Designing a minibinder against the immunity protein Imm6

The target was Imm6, an immunity protein from Bacillota, or possibly one domain of it. The site was a mostly helical surface with adjoining loops, and the binder had 75 residues.

Target sequence: MNQFDNLSVDAKVTYLLSLTELIISNISNSEGYDVAVESIEKCWEWVKFKNIEPHNLYHYLENMDENDVMTYMQIEDDKKRESVWICIGNALAYTIWEAYQYNKEKYLPQTIESVDYNTIESFITNFDQVYLDNVLADKLLNYLEIKYSKDSNEQVDINLIKTYIIEIVEK

Starting binder: MKNLKKLYALYPEILKIIDEVKKKFPGSGAAEEFLKQVKDIVEDAEKKPLSFFEILAAVKKKYRKLEKKKKKKKK

Computed backbone of the complex, before any changes:
């Protein structure tokens, strides 16, 4: 946890999104898979360009049409797939929280206002229940802390990070 | 054990769901049972690293099941 807190904002979100992409295919046959994939893609777009209003990201988490991550998680009937949905929801909620902070908005939806330490701890706990290589998350965290700490001016290079992940997965 | 009043002060969105149950199913005991289920979820959350997103989803799941049960009994 302390290493995560040392990451730049972009690196924190990149960490969660990168780990989520390692496990998201486990729900490829679940209702709402396309919404899950699109939500993660929009989070990546926010990291890269900061060009998405936080409310539009929030729409993927909860909306009036119930075409959202909150609803699809509720109807999932498999424990492993449910853990994947929890990771998606926590990564999305954290990204939305950072997007609201980036825009300096005073009023957040309660679901986002309540983002805290448990959001990240729950993500890791559920990721570990799905992804069997228990050192990969630590290796990625170390890599990001060295290159993209709070004090770093480096812009997150998503392709370089994906290359690193491929290397440690194939090792 | 946490005070239920404290839960309501911290989680106004959950309170709205509880109020909806009270309005939809008066006099049936359903609101009391639902409130016990919500209390159990929150107490379990004190033992596990659950995010608020997860707590809210669990509460909504219980509400959805209650609505399905009441629809079946009306037939």
């Amino acid at each position: 946890m302390n290493q995560f807190d040392n990451l730049s904002v972009d690196a924190k979100v990149t960490y969660l999104l990168s780990l989520t992409e390692l496990i998201i295919s486990n729900i490829s046959n679940s209702e709402g898979y396309d919404v899950a994939v699109e939500s993660i893609e929009k989070c990546w777009e926010w990291v890269k360009f900061k060009n998405i209003e936080p409310h539009n990201l929030y729409h993927y988490l909860e909306n009036m049409d119930e075409n959202d991550v909150m609803t699809y998680m509720q109807i999932e009937d498999d424990k492993k797939r449910e853990s994947v949905w929890i990771c998606i929801g926590n990564a999305l909620a954290y990204t939305i929280w950072e997007a609201y902070q980036y825009n300096k908005e005073k009023y957040l939806p309660q679901t986002i206002e309540s983002v805290d330490y448990n959001t990240i701890e729950s993500f890791i706990t559920n990721f570990d229940q799905v992804y069997l290589d228990n050192v990969l998350a630590d290796k990625l965290l170390n890599y990001l802390e060295i290159k993209y700490s709070k004090d770093s001016n480096e812009q997150v290079d998503i392709n370089l990070i994906k290359t690193y992940i491929i290397e440690i997965v194939e090792k | 054990m946490k005070n239920l009043k404290k839960l309501y002060a911290l989680y106004p969105e959950i309170l709205k769901i509880i109020d909806e149950v009270k309005k939809k199913f008066p006099g049936s005991g359903a609101a009391e049972e639902f409130l016990k289920q919500v209390k159990d979820i929150v107490e379990d959350a004190e033992k596990k690293p659950l995010s608020f997103f997860e707590i809210l989803a669990a509460v909504k799941k219980k509400y959805r099941k209650l609505e399905k049960k009441k629809k079946k009994k009306k037939k």

All structures and outcomes here were computational predictions, untested by experiment.

At the start, binder Phe52 and Phe53, on helix 3, lay against the target around Thr111 and Met70, respectively. Each mutant was made from the running best and compared with it.

Mutant 1. In the K60E, L66V mutant, predicted recognition of the target was poorer. Binder Lys60, on helix 3, had formed a salt bridge with target Glu62. Glu60 hydrogen-bonded to target Gln74 but put two negative charges together, the likely cost. Binder position 66 made no lasting contact either way.

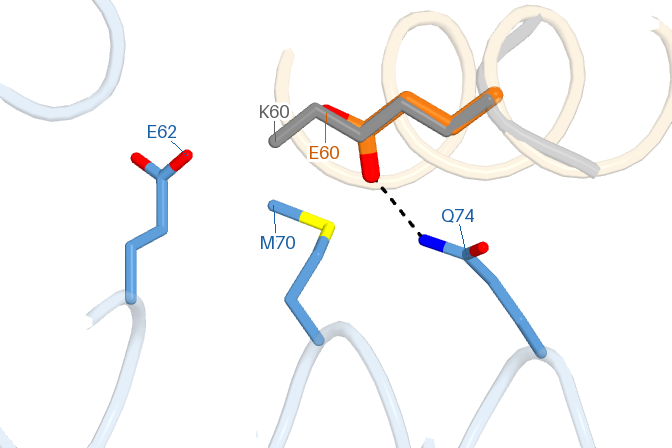
K60E near target Glu62, Met70 and Gln74, with the old side chain gray, the new one orange and target residues blue. Throughout, dashed lines are the polar contacts of just the one model drawn; the text follows the consensus of the predictions, so the two can differ.

Mutant 2. Modeling suggested that, upon Y11R, E13Q, D40K and K60Y, the binder lost affinity. Gln13 in helix 1 removed a like-charge pairing with target Glu62 and hydrogen-bonded to target Thr111. However, binder Tyr60 could not keep the salt bridge, and Leu10 lost its backbone hydrogen bond to target Gln110, perhaps outweighing that gain. Binder Arg11 and Lys40 found no steady partners.

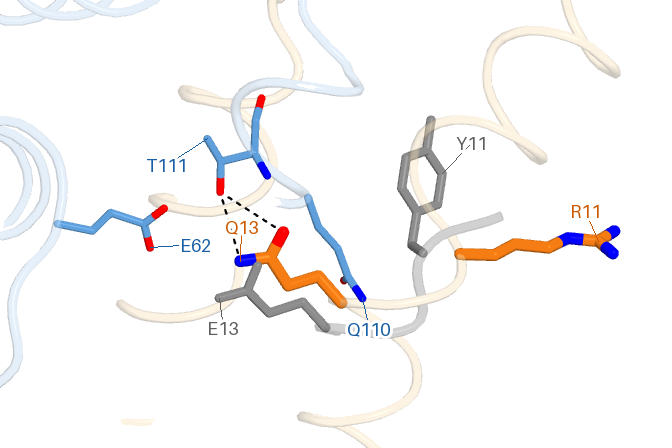
E13Q and Y11R near target Glu62, Gln110 and Thr111.

Mutant 3. Relative to the running best, L50F with E54R was predicted to bind far worse. No reliable pose emerged. Binder Glu54 had rested on target Ile86 and hydrogen-bonded to target Ser122, a fit that a longer, positive side chain may have spoiled. Loop residue Leu50 had only grazed target Asn118.

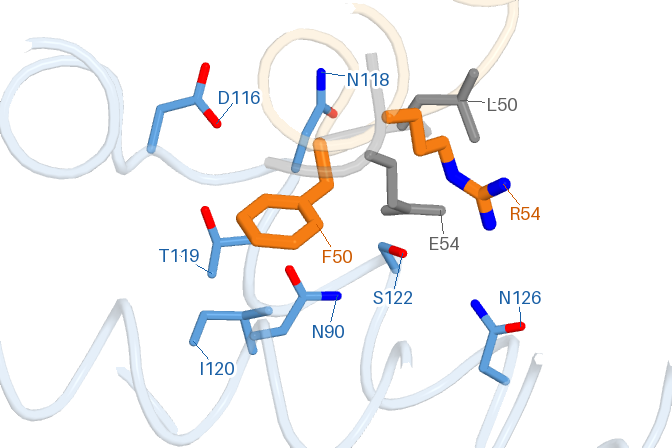
E54R and L50F, overlaid on the earlier pose, near target Asn118, Ser122 and Asn126.

Mutant 4. With L10I and S51Y, the binder was expected to grip the target far worse. The model could not place it with confidence. Binder Ser51, just before helix 3, had hydrogen-bonded to target Asn90 and sat against Thr119, where a ring probably lacked room. Binder Leu10 had bonded to target Gln110 through its backbone.

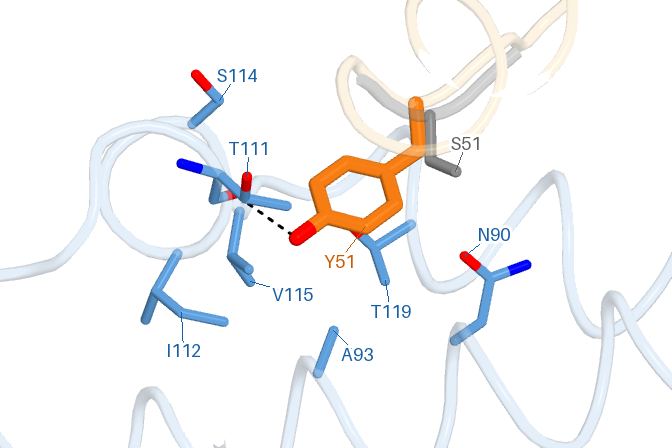
S51Y near target Asn90, Ala93 and Thr119.

Mutant 5. Put simply, A57R and K61L made the modeled binder stick far less tightly, with no dependable pose. On helix 3, Ala57 had lightly touched target Met70, Met73 and Gln74, and Lys61 had brushed target Gln74 and Glu76. A long, charged arginine plausibly fitted badly beside the methionines.

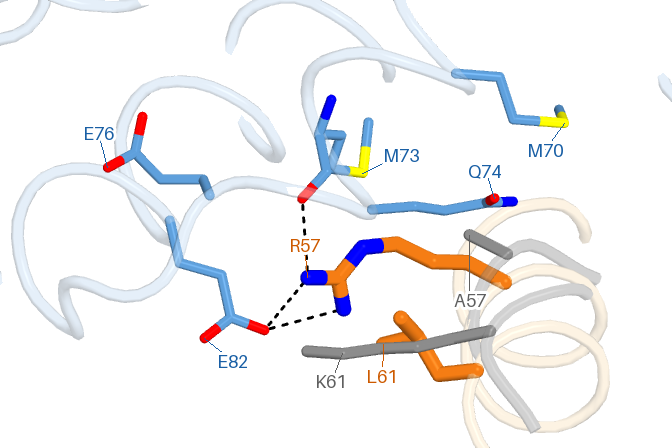
A57R and K61L near target Met70, Met73, Gln74 and Glu76.

Mutant 6. In the L50M, F52I, L56M, A57F mutant, predicted recognition was poorer. Binder Ile52 kept target Thr111 and Ser114 but lost Gln110, which the ring had reached. Binder Phe57 added packing on target Met73, Gln74 and Glu82, while the new methionines kept the leucines' contacts. Losing the ring at 52 may have mattered more than the added packing.

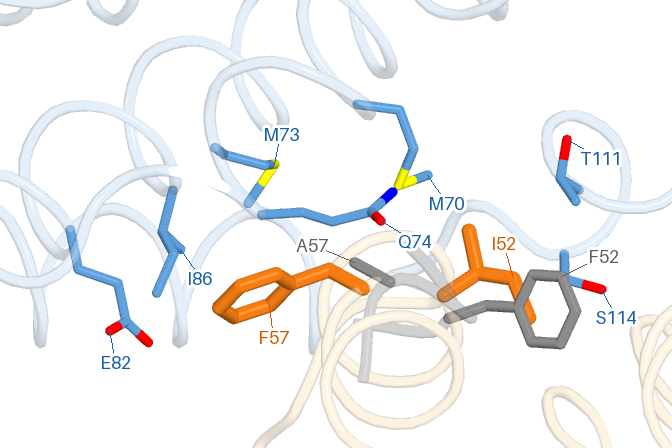
A57F and F52I near target Met73, Gln74, Glu82, Thr111 and Ser114.

Mutant 7. Modeling suggested that, upon L7Q, F53L, I55V and K75Q, the binder gained affinity. Only position 53 touched the target: leucine kept target Met70, Met73 and Gly89 and exchanged Leu61 for Asn90. Binder Ala57 now packed on target Met73, Lys60 on target Gln74, and Lys61 bonded to the backbone of target Glu76. The smaller hydrophobic residue may have let helix 3 settle closer, though it was not tested alone. All four mutations were carried forward.

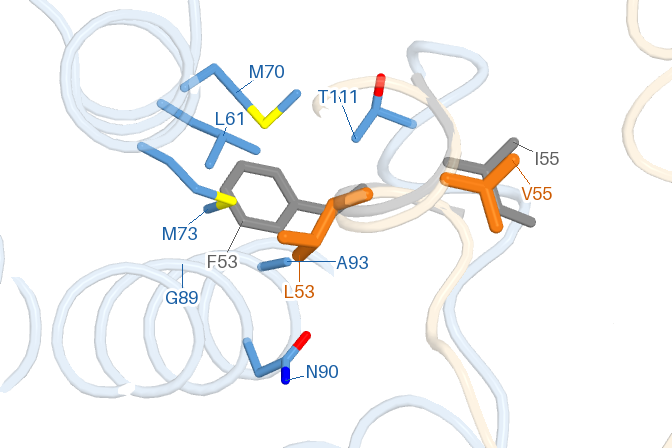
F53L and I55V near target Leu61, Met70, Met73, Gly89 and Asn90.

Mutant 8. Relative to the running best, the K2R, K6R, Y11H, L53Q mutant was predicted to bind far worse. Binder Gln53 bonded to the backbone of target Thr111 but lost packing on target Met73, Gly89 and Asn90. A polar amide probably suited this largely nonpolar patch poorly. Binder His11 added hydrogen bonds to target Gln110 and Ser114, and neither arginine made steady contact.

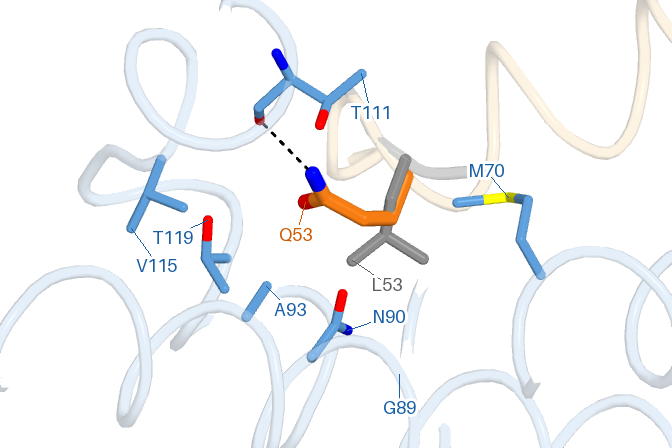
L53Q near target Met70, Gly89, Ala93 and Thr111.

Mutant 9. With K2H, P12S, F52Y and L53V, the binder was expected to grip about the same. Tyr52 kept a ring on target Thr111 and Ser114 and hydrogen-bonded to Gln110, while Val53 still covered target Met70, Met73 and Gly89. Binder His2 and Ser12 made no lasting contact. Binder Lys60 lost its salt bridge, but Lys5 gained one with target Glu113, perhaps compensating. The running best stayed.

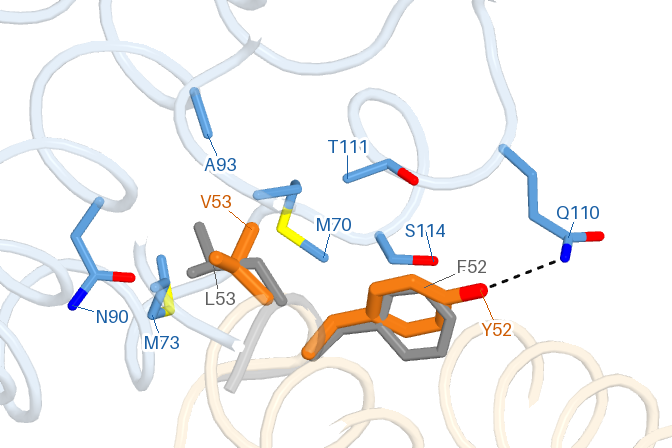
L53V and F52Y near target Met70, Met73, Gln110, Thr111 and Ser114.

Mutant 10. Put simply, S51N and F52L made the modeled binder stick far less tightly. Asn51 kept the hydrogen bond to target Asn90 and added one to Thr119, but Leu52 held only target Ser114, losing Gln110 and Thr111. Binder Leu53 also left target Gly89 and Asn90. The extra hydrogen bonding apparently could not replace close packing.

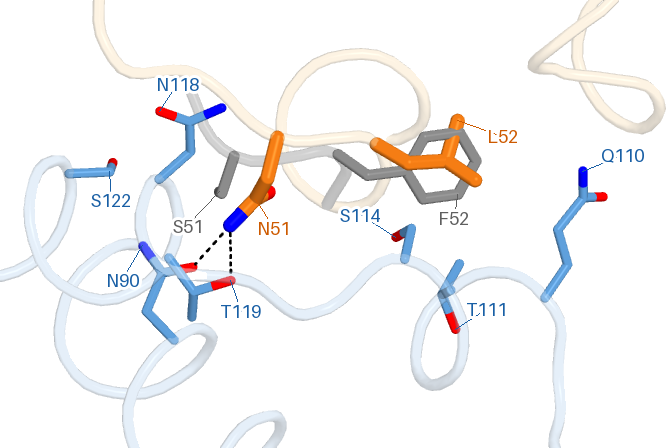
F52L and S51N near target Asn90, Gln110, Thr111, Ser114 and Thr119.

Mutant 11. In the L50M, K72E mutant, predicted recognition was better. Binder Leu50 had made a backbone hydrogen bond to target Asn118, whereas Met50 only skimmed target Asn118 and Ser122. Position 72, late in helix 3, had no steady contact before or after. The contacts did not explain the gain, and both mutations were carried forward.

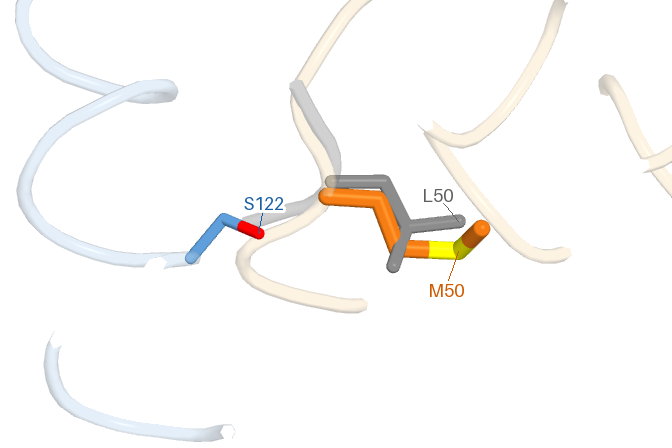
L50M near target Ser122.

Mutant 12. Modeling suggested that, upon M1S and K2Y, the binder retained its affinity. Its Met1 had lain on target Tyr94, Trp97, Asp116 and Tyr117, and its Lys2 had made a backbone hydrogen bond with target Tyr117. These contacts all vanished, suggesting that the tip of the chain contributed little. The running best stayed.

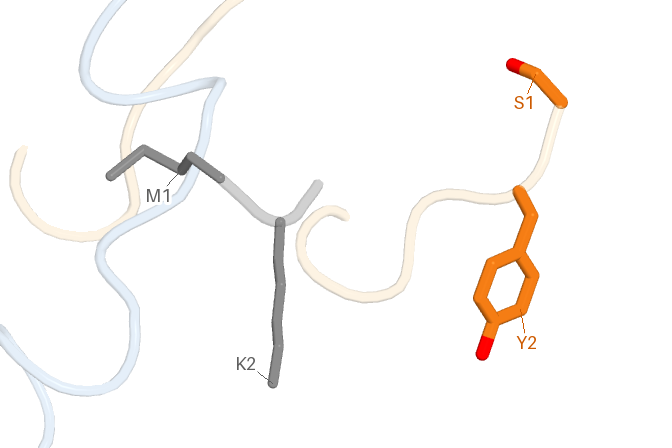
M1S and K2Y, with the old binder overlaid on the new pose and no target residue near enough to draw.

Mutant 13. Relative to the running best, the M1V, S51H, L53W, A57E mutant was predicted to bind far worse. No credible pose remained. Binder Ser51 had sat by target Asn90, Leu53 among target Leu61, Met70 and Met73, and Ala57 on target Met73. Enlarging all three, and charging one, probably overcrowded the interface. Binder Met1 had already appeared dispensable.

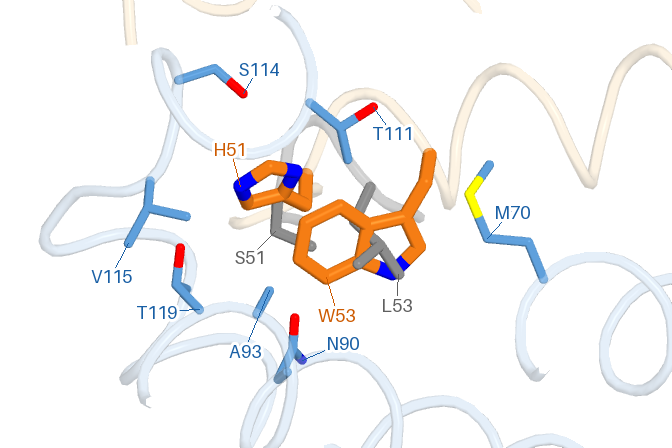
L53W and S51H near target Met70, Asn90, Thr111 and Thr119.

Mutant 14. With Y11F, F52L, A57L and K61F, the binder was expected to grip worse. Its pose shifted: Phe11 moved from target Gln110 to Ser114, Leu57 moved from target Met73 to Met70, and Leu52 merely brushed target Ser114. Binder Phe61 packed on target Thr71, Gln74 and Ile75 but gave up lysine's bonds to target Glu76 and Glu82. Added hydrophobic contact seemingly did not offset these losses.

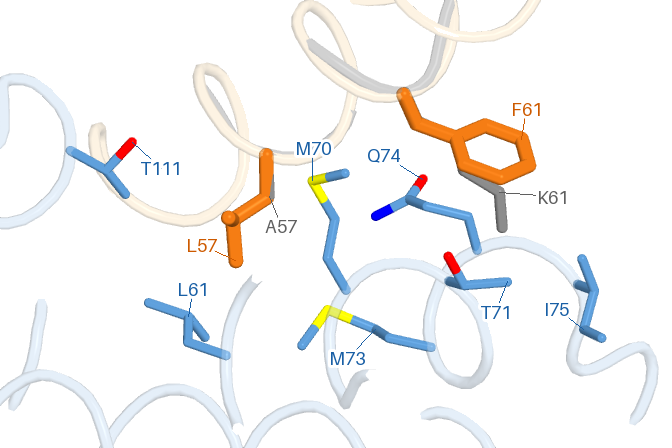
K61F and A57L near target Met70, Met73, Gln74 and Ile75, with the old binder overlaid on the new pose.

Mutant 15. Put simply, E54K and K60P made the modeled binder stick far less tightly, leaving its pose uncertain. The mutations removed binder Glu54, the partner of target Ile86 and Ser122, and binder Lys60, the partner of target Glu62 and Gln74. Proline also tends to break helices, so either change could have been responsible.

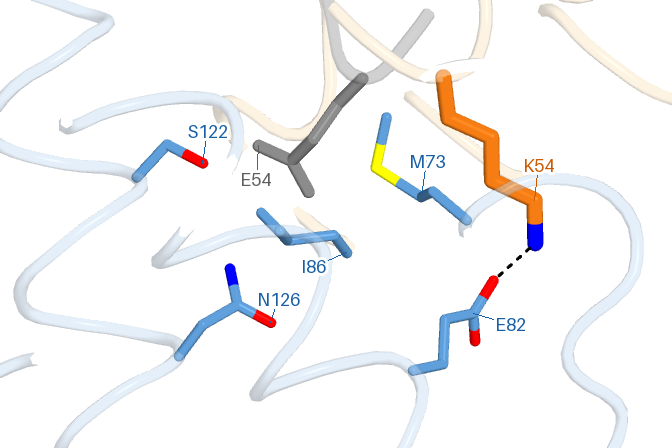
E54K near target Glu82, Ile86 and Ser122.

Mutant 16. In the M1S, L4P mutant, predicted recognition was intact. Binder Ser1 again lost methionine's contacts, and Pro4 lost leucine's packing on target Ser114 and Asp116 and its backbone bond to Asp116. The N-terminal loop again looked expendable, and the running best stayed.

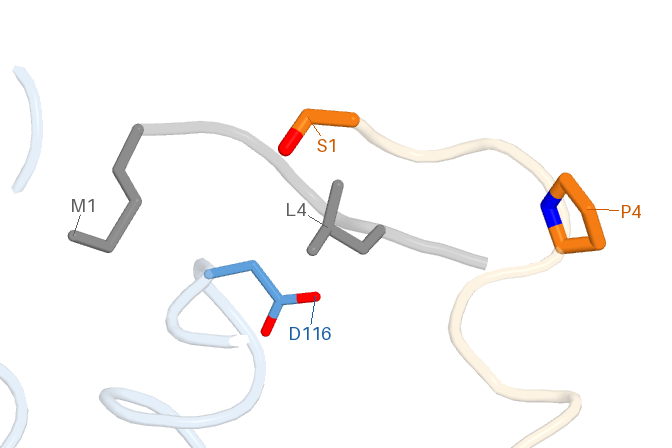
M1S and L4P near target Asp116, with the old binder overlaid on the new pose.

The best design was mutant 11, carrying L7Q, L50M, F53L, I55V, K72E and K75Q. It was predicted to bind far better than the start, with a confidently modeled interface.

Final binder: MKNLKKQYALYPEILKIIDEVKKKFPGSGAAEEFLKQVKDIVEDAEKKPMSFLEVLAAVKKKYRKLEKKKKEKKQ

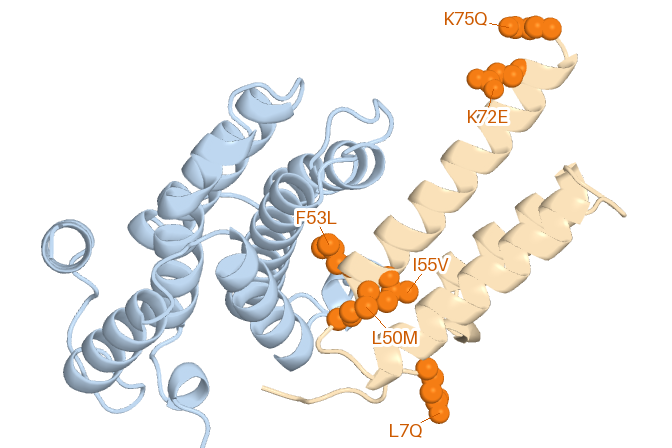
The final complex, with the target pale blue, the binder pale orange and side chains that differ from the start as orange spheres.

The predictions favored an interface carried by binder helix 3 and the residue just before it, although combined mutations left each position's role an inference. They favored a small serine at 51 beside target Asn90, an aromatic ring at 52 over target Gln110, Thr111 and Ser114, and a modest hydrophobic residue at 53, leucine or perhaps valine, against target Met70 and Met73. Further along the binder, they favored glutamate at 54 by target Ser122, alanine at 57, and lysines at 60 and 61 facing target Glu62 and Glu82. They disfavored larger residues at 51 or 57, aliphatic ones at 52, glutamine or tryptophan at 53, positive charge at 54, and replacement of either lysine. The binder's N-terminal contacts appeared optional.